The target was an HPr-rel-A system PqqD family peptide chaperone from an unclassified Thioalkalivibrio.

Target sequence: MSDNALQIVQGVHLRQCGEQWAAFHVGTGDTHLLDAVAGEILHCLRERGPLRRSDLSDCLEWDDAGGGPLAEWVAALLNHRLIREHVECLRGNAD

Starting nanobody, numbered sequentially along the chain: DVQLQASGGGSVQAGGSLRLSCVASQNISSAYALGWYRQVPGSQRERVALIVLDRTFYAGSVEGRFTISRDNAKNSIYLQMNNLKPEDSAVYYCRAKRRRAYWGQGTQVTVSS

Backbone model:
Amino acid sequence: MSDNALQIVQGVHLRQCGEQWAAFHVGTGDTHLLDAVAGEILHCLRERGPLRRSDLSDCLEWDDAGGGPLAEWVAALLNHRLIREHVECLRGNAD
Amino acid sequence: DVQLQASGGGSVQAGGSLRLSCVASQNISSAYALGWYRQVPGSQRERVALIVLDRTFYAGSVEGRFTISRDNAKNSIYLQMNNLKPEDSAVYYCRAKRRRAYWGQGTQVTVSS
């Protein structure tokens, strides 16, 4: 359950300005200023599509065997609704 | 392209101290993660200490004994190692992460009983 893939919420767009990132949601008009780590997470997800937390750690090239620093950034991005968990039952288990 | 040069390793008796240094060839202020890793032959490389933005993280086995720090003006990362134990013997590698990860060549630390 907690190892569902993560993905960017539909309608969220990224802009990088120097070392700062901003996320803009076209549907709501919300804008979020992000630190470099949050921006890199969203960049990975934009480039690679949905990733489980372990795959995200690999994409960032972090050795995060103990759930270390990545977990806090992921939780913050989930709380801000910039990412969501990708539910496995996309096809309603019709298969 | 960033090159990292690690130094400061050596031999020390248990209980001793060493300070490792890692100098970058370019400005590292844009790197969001800086760290020290270590490897014993035949084992996987393990994280020892990490700076992510303004926060620090340590492996449980070194917490309270090791301190990671950075000096952006000197493009340097440091690892102060106190109360060294034989199990701390390893090759220590520094790492800087921007979009890509860059690794130093490693510096040997040997702690004798």

All structures and effects on binding described here were computed from models of the interface rather than measured.

In round 1, after R99Y, the binder was predicted to hold the target more loosely than the starting design did. Arg99, in CDR3, had packed against the target's Glu40 and His43, forming a salt bridge with the first and a hydrogen bond with the second. The variant could not be placed with confidence. Tyrosine has no positive charge, and this design probably relied on the pairing with Glu40.

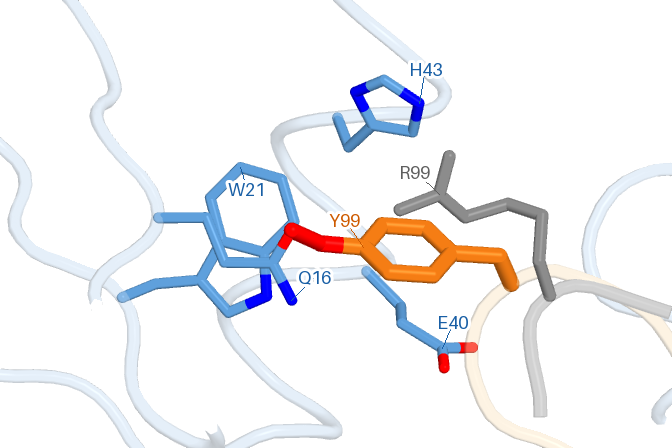
R99Y near the target's Gln16, Trp21, Glu40 and His43, with the old side chain in gray, the new one in orange and target residues in blue. In every panel, a dashed line is a polar contact in that particular model; the description keeps to bonds found in a majority of the models.

Under Y32H, in round 2, the predicted interface became weaker. Tyr32, in CDR1, had rested against the target's Val37, Glu40 and Trp62, whereas the histidine variant had no reliable binding mode. With its surroundings unchanged, the smaller, more polar ring may have covered this patch less well.

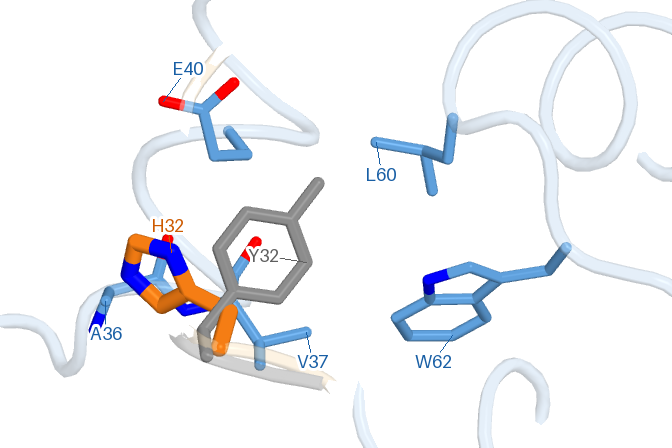
Y32H laid onto the earlier design's pose, with the target's Val37, Glu40 and Trp62.

In round 3, S30F left the modelled hold on the target about as it was. Ser30, in CDR1, had packed against the target's Glu19, and phenylalanine only grazed that residue. An exposed carboxylate probably offered the hydrophobic ring little to gain. The mutation was not kept.

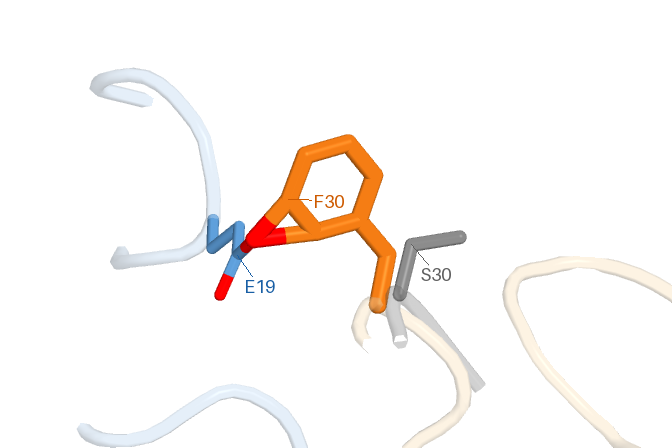
S30F beside the target's Glu19.

Introducing Y32F in round 4 lowered predicted binding. Phenylalanine kept the ring that had met the target's Val37, Glu40 and Trp62, yet the model of the complex became uncertain. The missing hydroxyl may have mattered, but Tyr32 had shown no hydrogen bond to the target, so the contacts did not explain the loss.

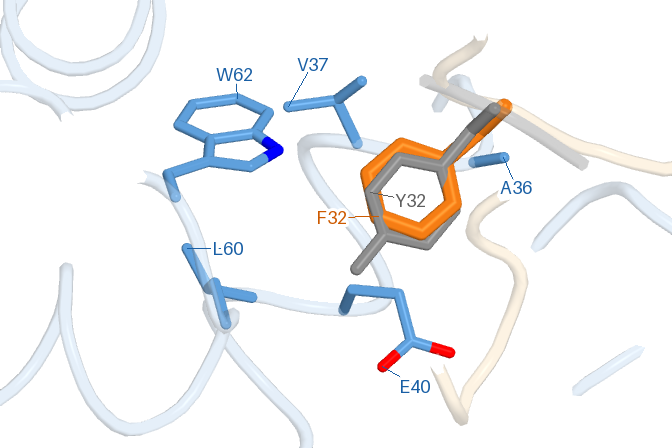
Y32F with the target's Ala36, Val37, Glu40, Leu60 and Trp62.

With L53K, R99L and R100Q together in round 5, the binder was expected to bind less readily, and no dependable arrangement emerged. Leu53, in CDR2, had packed against the target's Asp35, Val37 and Trp73, Arg99 had engaged Glu40 and His43, and Arg100 had only brushed Glu61. The mutations put a charge at a largely hydrophobic contact and removed two positive charges near acidic residues, but their effects could not be separated.

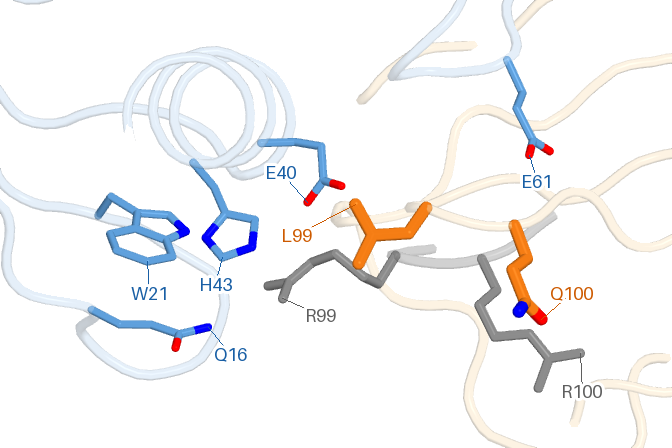
R99L and R100Q with the target's Gln16, Glu40, His43 and Glu61.

After R99F in round 6, the modelled binder held on more loosely than the best design so far, still the starting nanobody. Its position on the target was unresolved. Phenylalanine could supply neither the salt bridge to the target's Glu40 nor the hydrogen bond to His43, which again suggested that bulk alone could not replace Arg99 in this design.

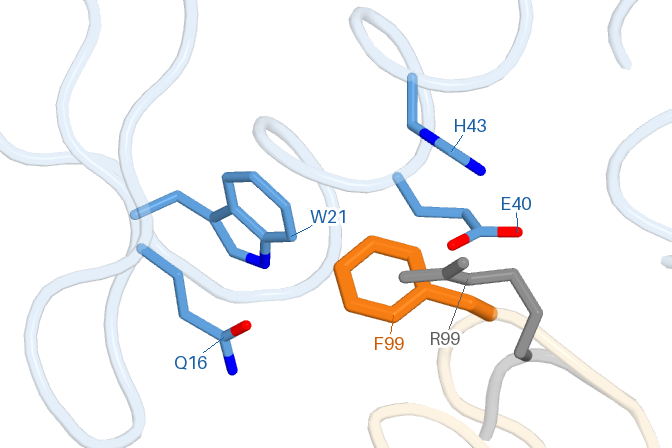
R99F with the target's Gln16, Trp21, Glu40 and His43.

Under R55N, in round 7, the computed interface weakened. Arg55, in CDR2, had formed a salt bridge with the target's Glu72. Asparagine is neutral and much shorter, so it probably could not sustain that link, and the variant had no trustworthy placement.

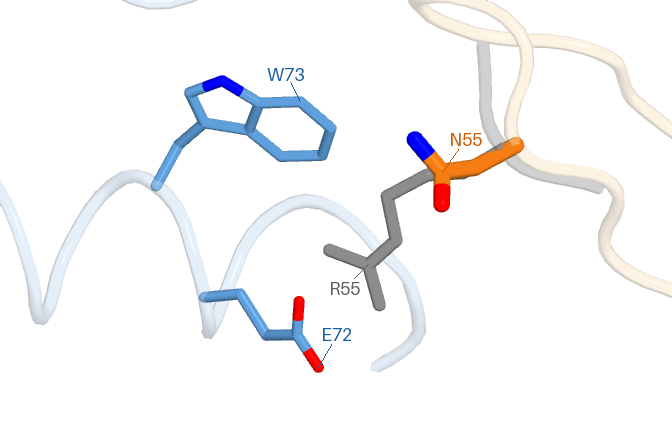
R55N laid onto the earlier design's pose, with the target's Glu72 and Trp73.

In round 8, F57M left the predicted hold looser. Phe57, in CDR2, had lain against the target's Pro69, while the methionine variant gave no convincing complex. Aromatic faces pack well on proline rings, and a flexible chain may have been a poor substitute.

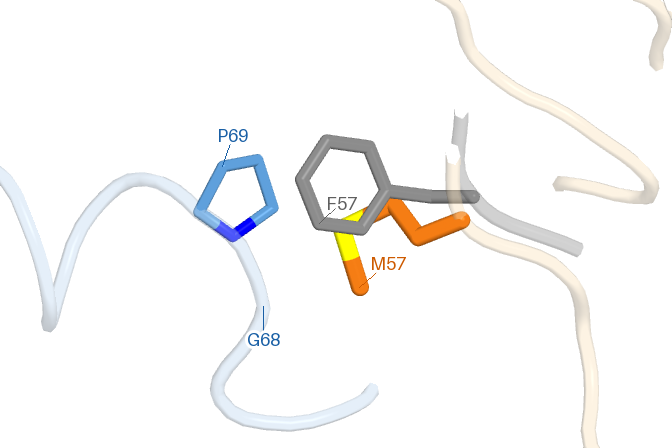
F57M beside the target's Gly68 and Pro69.

Introducing V52Y in round 9 reduced the expected binding and left the binder's orientation in doubt. Val52, in CDR2, had sat among the target's Trp62, Pro69 and Trp73. This hydrophobic site probably had too little room for tyrosine.

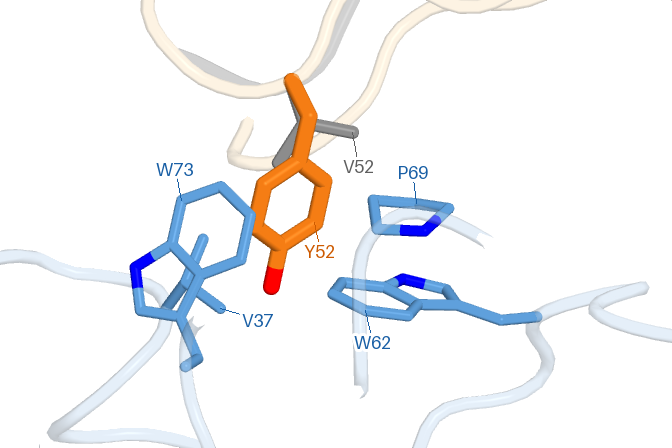
V52Y laid onto the earlier design's pose, with the target's Val37, Trp62, Pro69 and Trp73.

With Y32H, A33I and R99Y combined in round 10, the binder was predicted to bind more readily. His32 gave up tyrosine's contacts, instead hydrogen bonding to the target's Glu19 and packing against Ala36. Ile33 reached the target's Trp62, where alanine had made no steady contact. Tyr99 lost arginine's links to Glu40 and His43 and only skimmed Gln16 and Glu61. Elsewhere in the binder, Lys97 gained a salt bridge to Glu40, and Arg47 and Leu50 came to rest on Pro69.

Y32H and R99Y had each lowered predicted binding alone, so their effects depended on context. Plausibly, Ile33 took over the packing on Trp62 while Lys97 took over the pairing with Glu40. A33I was never tested alone, however, and no single mutation could be credited. All three were carried forward.

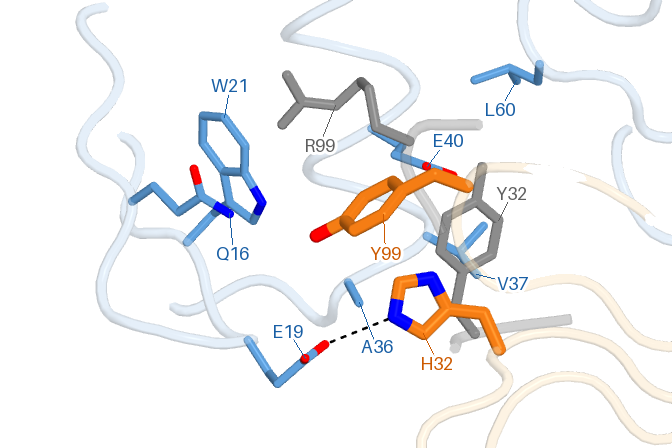
Y32H and R99Y with the target's Gln16, Glu19, Ala36, Val37 and Glu40.

After F57Y in round 11, the binder was predicted to hold on more tightly than the best design so far. In that design, Phe57 had packed against the target's Pro69, Glu72 and Trp73. Tyrosine kept these contacts and added a hydrogen bond to Glu72, so its hydroxyl apparently found a partner without disturbing the ring. In CDR3, Tyr99 also gained a hydrogen bond to the target's Gln16, and Arg100 a salt bridge to Glu61. F57Y was retained.

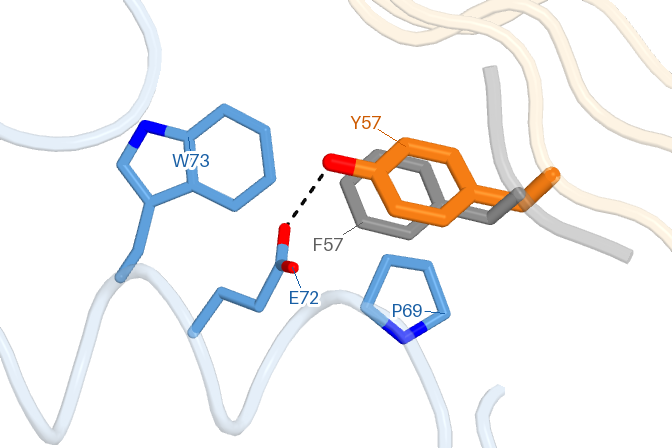
F57Y with the target's Pro69, Glu72 and Trp73.

Under R100I, in round 12, the modelled interface became much weaker, with no credible binding mode. Isoleucine could not replace the salt bridge between Arg100 and the target's Glu61. That contact, though only recently formed, seemed important at this stage.

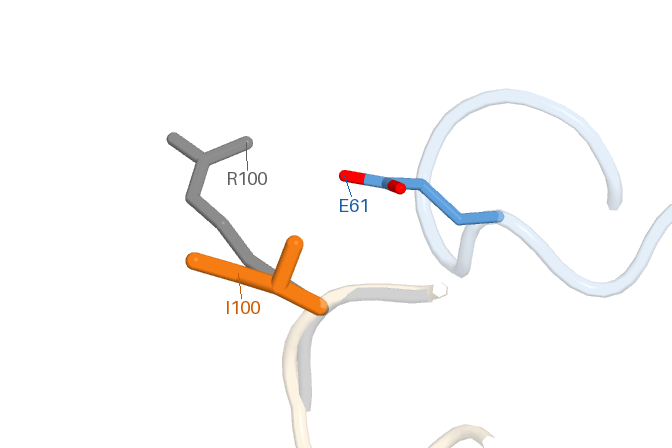
R100I laid onto the earlier design's pose, beside the target's Glu61.

In round 13, L53F left the computed hold far looser. Leu53 had packed against the target's Asp35 and Val37, but the variant could not be positioned reliably. Both side chains are hydrophobic, which suggested that the site was sensitive to shape.

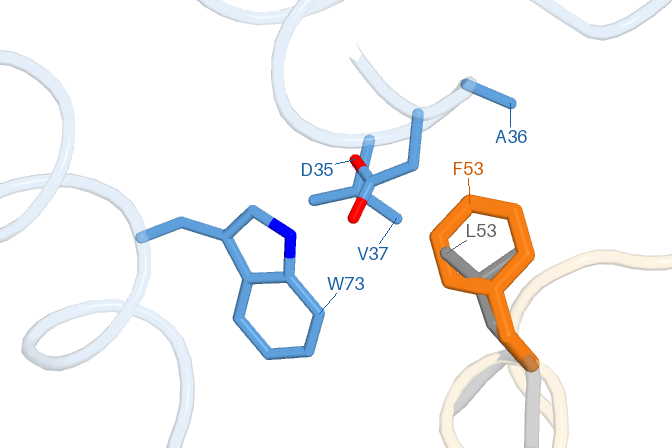
L53F laid onto the earlier design's pose, with the target's Asp35, Ala36, Val37 and Trp73.

Introducing L53I, Y57D and R98K in round 14 sharply lowered predicted binding and left the complex ill defined. Isoleucine changed the branching at the contact with the target's Asp35 and Val37. Aspartate removed the ring from Pro69 and Trp73 and put a negative charge near Glu72. Lysine kept the charge with which Arg98 had paired with Glu19, but changed its reach. Y57D was chemically the harshest change, although none was tested in isolation.

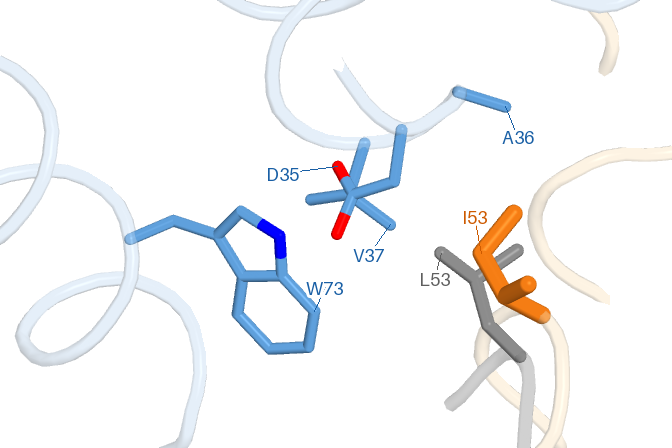
L53I with the target's Asp35, Ala36, Val37 and Trp73.

With V52L, R95P and R100G in round 15, the binder was expected to bind far less readily, and its placement was uncertain. Val52 had packed against the target's Trp62 and Trp73, Arg95 had hydrogen bonded to the backbone of Glu61 and Trp62, and Arg100 had paired with Glu61. Leucine may have crowded the tryptophans, proline may have distorted the base of CDR3, and glycine removed the salt bridge. Any of these could have contributed.

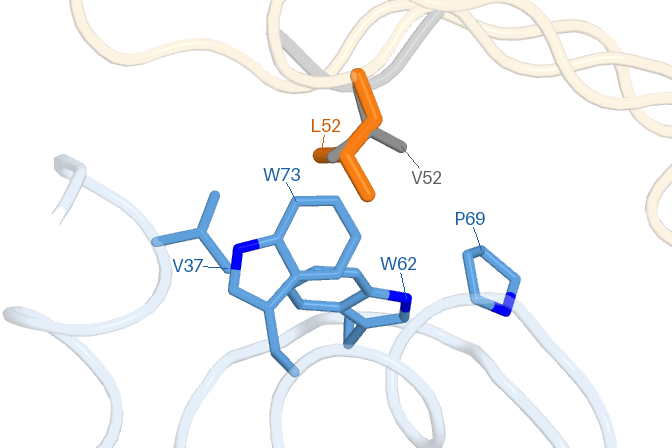
V52L laid onto the earlier design's pose, with the target's Val37, Trp62, Pro69 and Trp73.

After R95F in round 16, the binder was predicted to hold on far more tightly than the best design so far. Phenylalanine gave up arginine's hydrogen bonds to the backbone of the target's Glu61 and Trp62 and packed against Trp62 instead. The binder's Leu50 and Lys97 also gained contact with Trp62, and Ala101 with Glu61, while Trp103 lost contact with Asp63. Enclosing the tryptophan in nonpolar groups was probably worth more than the hydrogen bonds. The mutation was kept.

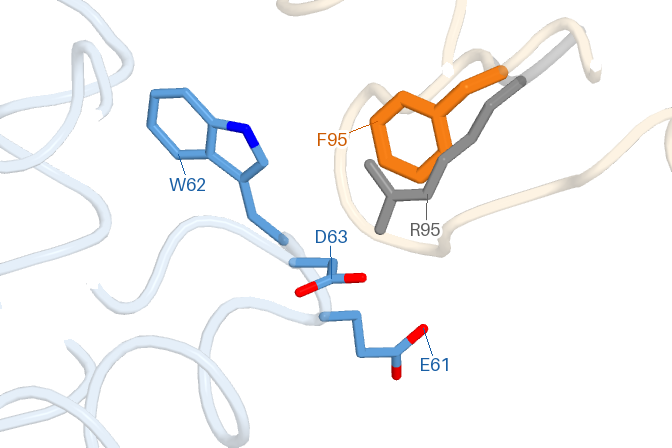
R95F with the target's Glu61, Trp62 and Asp63.

The best design overall carried Y32H, A33I, F57Y, R95F and R99Y. Its interface was modelled with confidence, and its predicted binding was far better than that of the starting nanobody.

Final sequence: DVQLQASGGGSVQAGGSLRLSCVASQNISSAHILGWYRQVPGSQRERVALIVLDRTYYAGSVEGRFTISRDNAKNSIYLQMNNLKPEDSAVYYCFAKRYRAYWGQGTQVTVSS

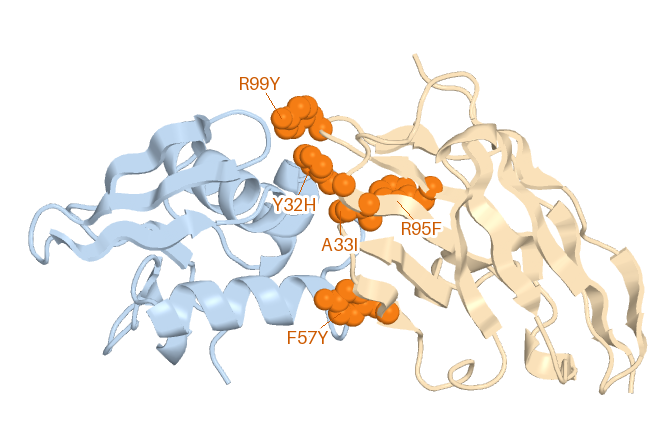
The whole final complex, with the target in pale blue, the binder in pale orange and side chains that differ from the start as orange spheres.

Taken together, the predictions favored a binder that surrounded the target's Trp62 with hydrophobic side chains: Ile33, Leu50, a compact Val52 and an aromatic Phe95. They also favored Leu53 against the target's Asp35 and Val37, and Tyr57, whose ring met Pro69 and Trp73 while its hydroxyl reached Glu72. Around this core, the acidic target suited basic residues and hydrogen bond donors. The binder's Lys97 paired with Glu40, Arg98 and His32 with Glu19, and Tyr99 with Gln16, while framework residues Tyr37 and Arg47 bonded to the backbone of Asp63 and Gly67.

The predictions disfavored larger side chains at binder positions 52 and 53, loss of the ring at 57, and changing Tyr32 or Arg99 alone. Removing Arg55 or Arg100 was also unfavorable when tested, although neither formed a salt bridge in the final model. Arginine was best exchanged where a new side chain could pack on Trp62, or where another binder residue took over its acidic partner.